# Substitutions in a nanobody designed against a HicB-like antitoxin

The target was the HicB-like antitoxin of toxin-antitoxin system domain-containing protein from Megalodesulfovibrio gigas.

Target sequence: MELTIEFDREDDGRWIAEVPELPGVLVYGVTREEAEDRATALAFRVLAEQIEGGAIHSRQTKTVCFA

Starting nanobody, numbered sequentially along the chain: QVQLVESGGGLVQAGDSLRLSCAASGRTLKRYPDGWFRQALGKEREFVAVIFSSNGLTYYTDSVKGRFTISRDNAKNTVYLQMNSLKPEDTAVYYCARFVPGYGYNYYSSDEYDYWGQGTQVTVSS

This is the structural model for those sequences.
Amino acid sequence: MELTIEFDREDDGRWIAEVPELPGVLVYGVTREEAEDRATALAFRVLAEQIEGGAIHSRQTKTVCFA
Amino acid sequence: QVQLVESGGGLVQAGDSLRLSCAASGRTLKRYPDGWFRQALGKEREFVAVIFSSNGLTYYTDSVKGRFTISRDNAKNTVYLQMNSLKPEDTAVYYCARFVPGYGYNYYSSDEYDYWGQGTQVTVSS
Repeated sequence: MELTIEFDREDDGRWIAEVPELPGVLVYGVTREEAEDRATALAFRVLAEQIEGGAIHSRQTKTVCFA
Repeated sequence: QVQLVESGGGLVQAGDSLRLSCAASGRTLKRYPDGWFRQALGKEREFVAVIFSSNGLTYYTDSVKGRFTISRDNAKNTVYLQMNSLKPEDTAVYYCARFVPGYGYNYYSSDEYDYWGQGTQVTVSS
């Protein structure tokens, strides 16, 4: 499974990280690294919910790559 | 602070079309999903549609798929809801809302949206 983290910055300096393959994974961080970590953590929570709900099988997430 | 103002509601017949507009003003954000919710009399507010600013992807509740289209005009800072083949069960107050980056990811939940318009009434008679 390949996911993308896109970064942006609000005018007030906050960092944005978004995973467009997982709609709704959109977070702020004080630093780029914090935004990245928060987006990554939220992405895993979304995948966990999809597995529990039966939308995907756990084998589809044996390898997760962020580009 | 972001201000959202809906327009375009009205009274129409079943089978008609309407186009709702949601003009955004105030603070400019780089990334934000915008959505439409609706609330019929005596019911909970329910998700209708969302559009993501970064990639333009759209999602709809099942009951409106194929009939409603959400779109965005970035130059006008305006989100639209084109409603075709309207049915009496589409009668509701329609709200636009803006999802701001945070810890939530449930774009279909009204609790995840920070900014709301005042609503515009859509009434579809049979």

All structures and changes in binding described here were predicted by computation, and none was measured.

## P to L at position 101, Y to D at position 108

Both substitutions lay in the binder's CDR3. P101 rested against the target strand residues L26, V27 and Y28, while Y108 had no lasting contact. The variant ranked lower than its parent, the starting design, and could not be placed reliably on the target. Losing the rigid proline may have loosened the loop, although the new negative charge could also have hurt beside this acidic target.

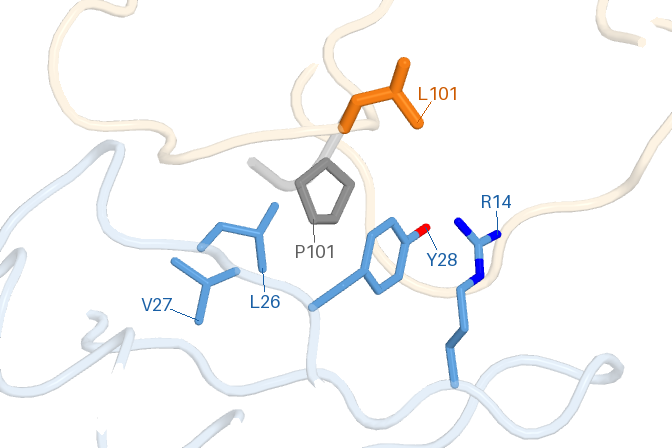
P to L at position 101 near target L26, V27 and Y28, with the variant laid onto the parent's pose (old side chain gray, new orange, target residues blue). The close-ups each come from a single predicted structure, whose polar contacts are dashed; the description keeps to bonds found in a majority of the models.

## T to K at position 28, L to N at position 57

T28 in CDR1 grazed target E10 and D11, and L57 in CDR2 grazed target P20. The pair was predicted to be beneficial, and this variant became the parent. K28 only brushed E10, and N57 made no persistent contact, so the contacts did not explain the gain or show which substitution supplied it.

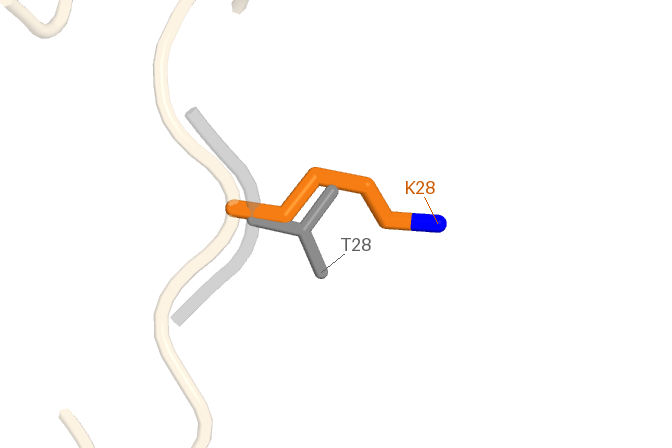
T to K at position 28, with no target residue close enough to be drawn.

## R to H at position 31, Y to K at position 105

R31 in CDR1 formed salt bridges with target E6, D8 and E18 and lay against D8, I16 and L26. Y105 in CDR3 contacted target G24 and the helical residues L42, V46 and E49, hydrogen bonding to E49. This variant was expected to be a much weaker binder, and its placement was uncertain. Histidine is shorter than arginine and mostly uncharged, while lysine lacks tyrosine's broad ring, so both contact sites may have suffered.

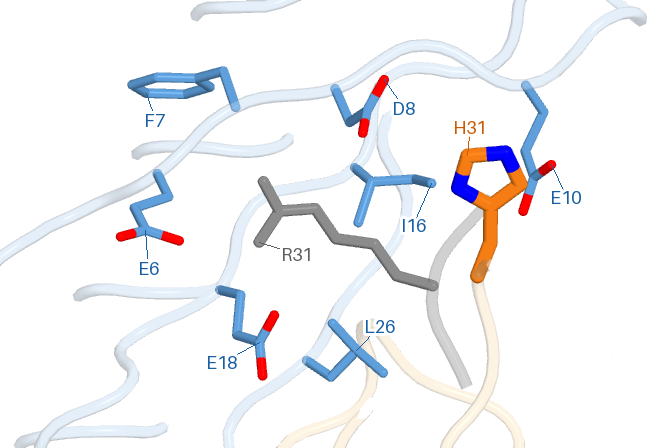
R to H at position 31 near target E6, D8, E18 and L26, with the variant laid onto the parent's pose.

## F to N at position 99, G to D at position 102

In CDR3, F99 lay against target G24, and G102 made a backbone-to-backbone hydrogen bond with target L26. The substitutions were computed to be strongly unfavorable, leaving no trustworthy model of the complex. Glycine allows a close backbone approach that aspartate might have obstructed, but exchanging a hydrophobic ring for asparagine could have been costly too.

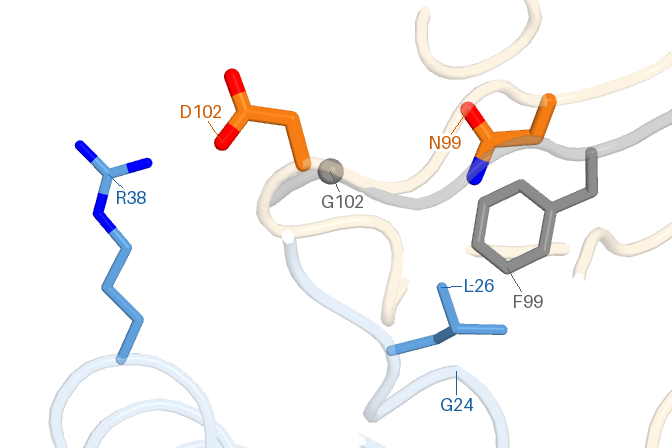
G to D at position 102 and F to N at position 99, with target G24, L26 and R38.

## R to W at position 31, G to F at position 102

Aromatic residues replaced R31, which bridged the target's acidic strand residues, and G102, which bonded to the backbone of target L26. The variant ranked far lower, with no dependable binding geometry. Tryptophan could not supply arginine's charge, and phenylalanine may have crowded the backbone contact.

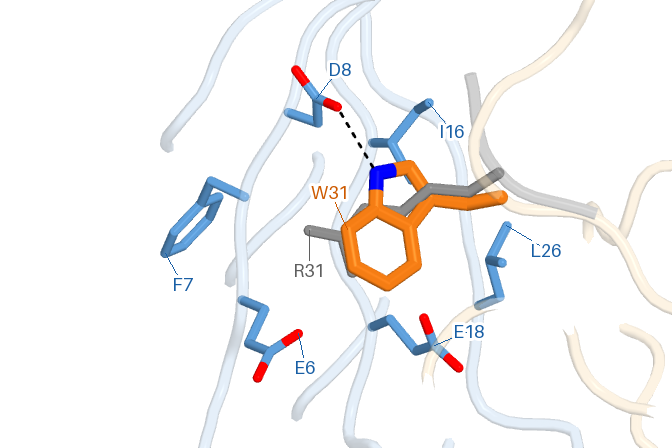
R to W at position 31, with target E6, D8, I16, E18 and L26.

## K to R at position 30, R to Y at position 31

K30 lay along target E10, bonded to it through the backbone, and formed a salt bridge with D11 in a target loop. Its neighbor R31 engaged target E6, D8 and E18. The pair was predicted to be highly deleterious, and the nanobody's position was unresolved. Position 30 stayed positive, making the loss of R31 the likelier cause, though neither substitution was tested alone.

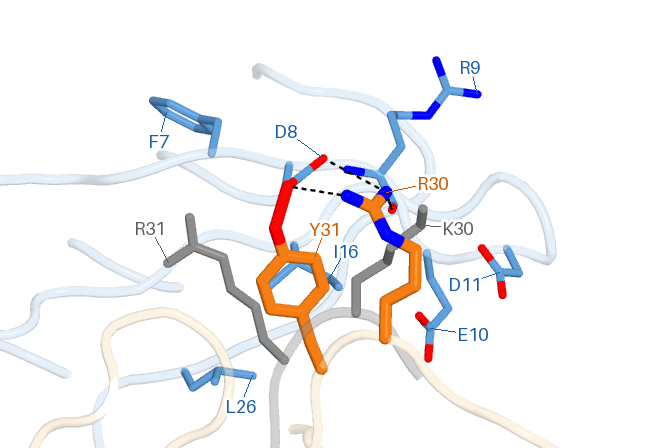
R to Y at position 31 and K to R at position 30, with target D8, E10, D11 and L26.

## L to I at position 29, R to H at position 31

L29 in CDR1 leaned on target E10, close to the salt bridges of R31. Predicted binding was much weaker, and no reliable arrangement emerged. Isoleucine's branching could have disturbed the loop, but the common thread pointed to R31: its replacement had now fared badly with several different partners.

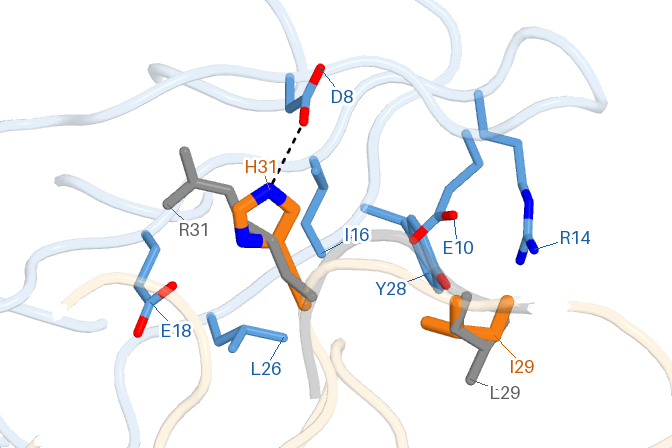
R to H at position 31 and L to I at position 29, with target D8, E10, E18 and L26.

## P to F at position 33

P33, at the end of CDR1, touched target L26. Its substitution was computed to be strongly favorable, and the variant became the parent.

F33 kept the L26 contact and also reached target G24, which binder F52 and F99 no longer contacted. Binder Y103 gained a backbone hydrogen bond to target R45. The ring may have filled this nonpolar spot better, and removing proline may also have freed the backbone to settle differently.

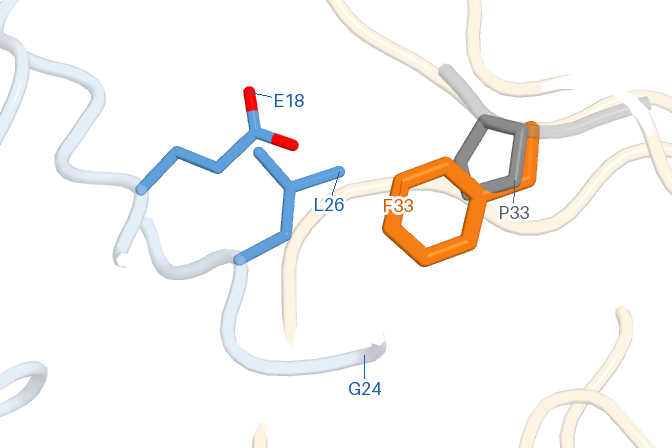
P to F at position 33, with target E18, G24 and L26.

## Y to F at position 32, P to R at position 101

Y32 in CDR1 only skimmed target L26, whereas P101 sat against L26, V27 and Y28. This variant ranked far below the parent and could not be positioned with confidence. A long, charged arginine seemed poorly suited to that hydrophobic strand, although losing the Y32 hydroxyl may have contributed.

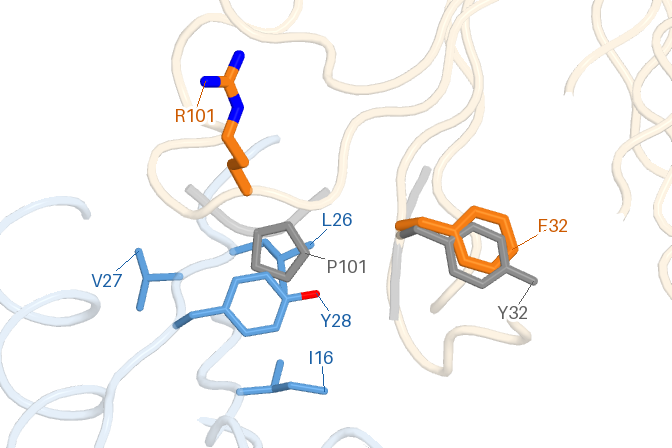
P to R at position 101 and Y to F at position 32, with target I16, L26, V27 and Y28.

## K to T at position 28, F to I at position 33

K28, which brushed target E10 and D11 in this parent, reverted to threonine, and isoleucine replaced the ring that contacted target G24 and L26. The variant was expected to be a stronger binder and was carried forward as the parent.

T28 made the same slight contacts as lysine, and I33 merely grazed G24, so the contacts did not account for the gain. Neither substitution could be credited alone, but the result suggested that position 33 did not require an aromatic ring.

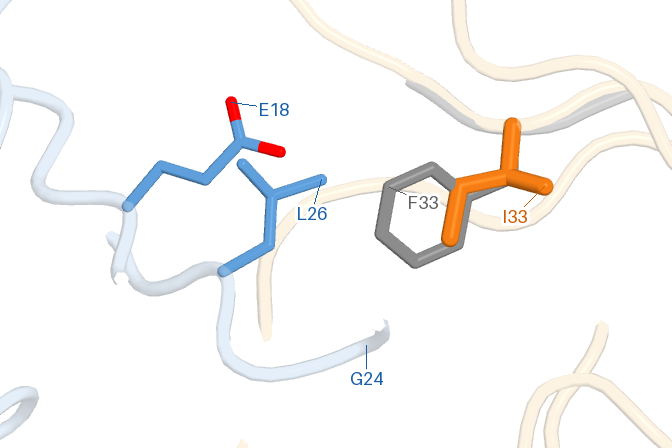
F to I at position 33, with target E18, G24 and L26.

## Y to F at position 59, Y to K at position 107

Y59 in CDR2 and Y107 in CDR3 both lay against P23 in a target loop. Replacing them was predicted to be strongly deleterious. F59 retained its P23 contact, but K107 lost it and only skimmed target G24 and L42, while binder F99 gained contact with target L26. Aromatic rings stack well against proline, so losing the ring at 107 was the more plausible cause.

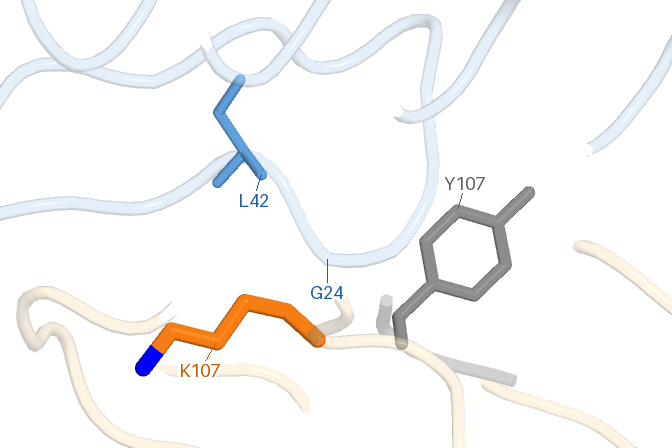
Y to K at position 107 near target G24 and L42, with the parent laid onto the variant's pose.

## R to Y at position 31, Y to P at position 105

R31 still bridged target E6, D8 and E18, while Y105 covered target L42 and V46 and bonded to E49. The result was computed to be highly unfavorable, with no credible placement. Besides the lost charge at 31, proline offered neither the reach nor the hydroxyl with which Y105 engaged the helix, and either loss might have sufficed.

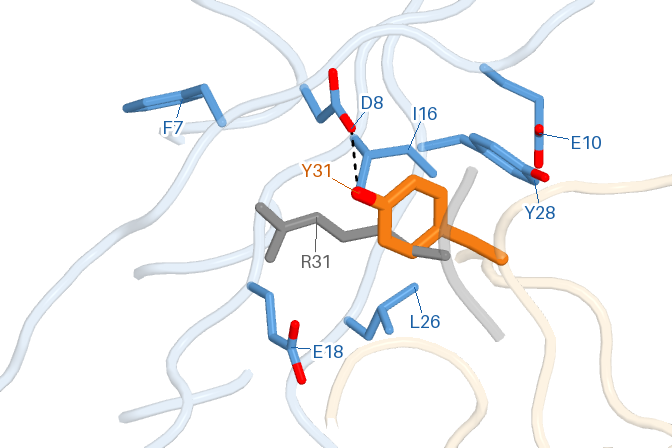
R to Y at position 31, with target D8, I16, E18 and L26.

## Y to L at position 32

Y32 had only a glancing contact with target L26. With leucine in its place, the variant ranked far lower.

L32 made no lasting target contact. Binder R31 no longer lay against target D8, and P101 lost target V27. Binder K30 gained a salt bridge with D8 and a hydrogen bond to the backbone of target R9, and I33 gained target L26, but these evidently did not compensate. The shifts suggested that Y32 helped position the binding loops.

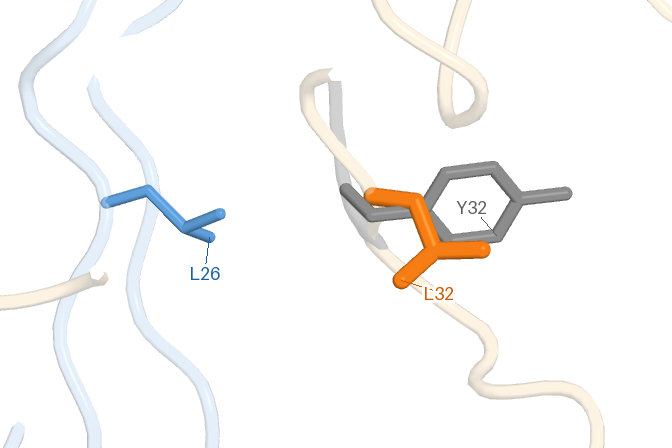
Y to L at position 32, with target L26.

## N to S at position 106

N106 in CDR3 had no persistent contact with the target. The substitution was predicted to be neutral, and the parent was retained. S106 likewise stayed clear of the target, consistent with a position that tolerated either small polar residue.

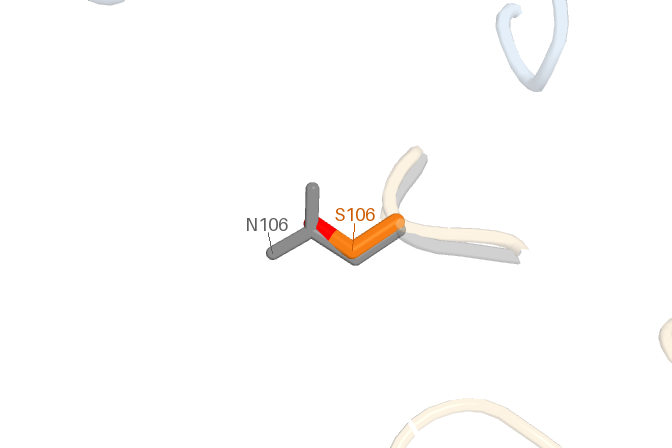
N to S at position 106, with no target residue close enough to be drawn.

## K to Y at position 30, Y to N at position 105

K30 engaged target E10 and D11, and Y105 engaged L42, V46 and E49 on the target helix. A much weaker binder was expected from this pair, and its orientation remained uncertain. Tyrosine could not form the D11 salt bridge, and asparagine was probably too small and polar to cover the helix.

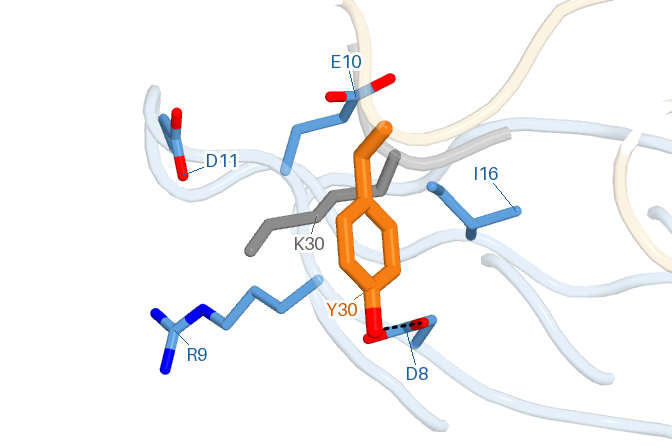
K to Y at position 30, with target D8, R9, E10 and D11.

## Y to F at position 32, S to I at position 54

Y32 grazed target L26, and S54 in CDR2 hydrogen bonded to target E18. The variant ranked lower than the parent. F32 still grazed L26, while I54 lost the hydrogen bond and only brushed target E6, D8 and E18. Contact with L26 was lost by binder R31 and gained by F99. A hydrophobic side chain beside these carboxylates was a likely liability, though the substitution at 32 could have shared the cost.

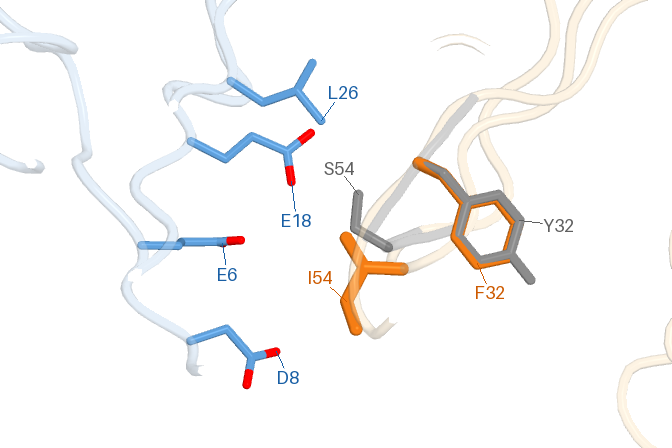
S to I at position 54 and Y to F at position 32, with target E6, D8, E18 and L26.

## The resulting design and the target's preferences

The best design carried P to I at position 33 and L to N at position 57, with T28 restored. It ranked far higher than the start, and its interface was modelled with confidence.

Final sequence: QVQLVESGGGLVQAGDSLRLSCAASGRTLKRYIDGWFRQALGKEREFVAVIFSSNGNTYYTDSVKGRFTISRDNAKNTVYLQMNSLKPEDTAVYYCARFVPGYGYNYYSSDEYDYWGQGTQVTVSS

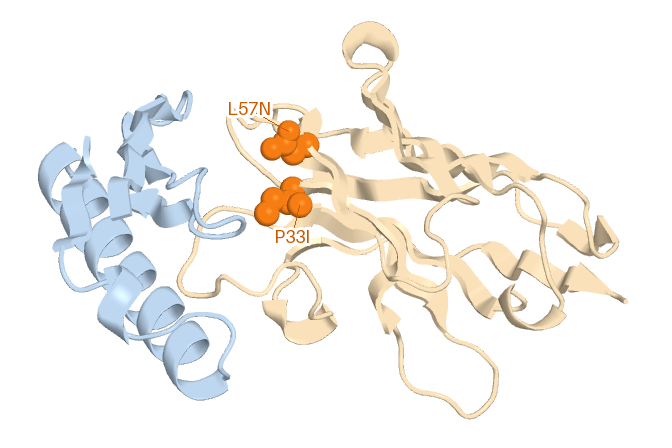
The whole final complex, with the target pale blue, the binder pale orange and side chains that differ from the start as orange spheres.

The predictions favored positive and polar binder residues along the target's acidic face: R31 against E6, D8 and E18, K30 against D11, and the small S54 bonded to E18. Binder R27 also bridged target D12, but was never varied.

On the target's L26 to Y28 strand, the favored arrangement was a compact P101 with G102 allowing close backbone contact. Aromatic binder residues F52, Y59 and Y107 surrounded target P23, and Y105 combined hydrophobic contact with target L42 and V46 with a hydrogen bond to E49. Most of these preferences were inferred from paired substitutions or from contacts alone.

Single substitutions gave the clearest evidence: phenylalanine was strongly favored over proline at 33, where isoleucine also served in the best design, and tyrosine was strongly favored over leucine at 32 despite its slight target contact. The predictions argued against removing the charge at 31, enlarging G102, replacing P101, making position 54 hydrophobic, or giving up the rings at 32, 105 and 107.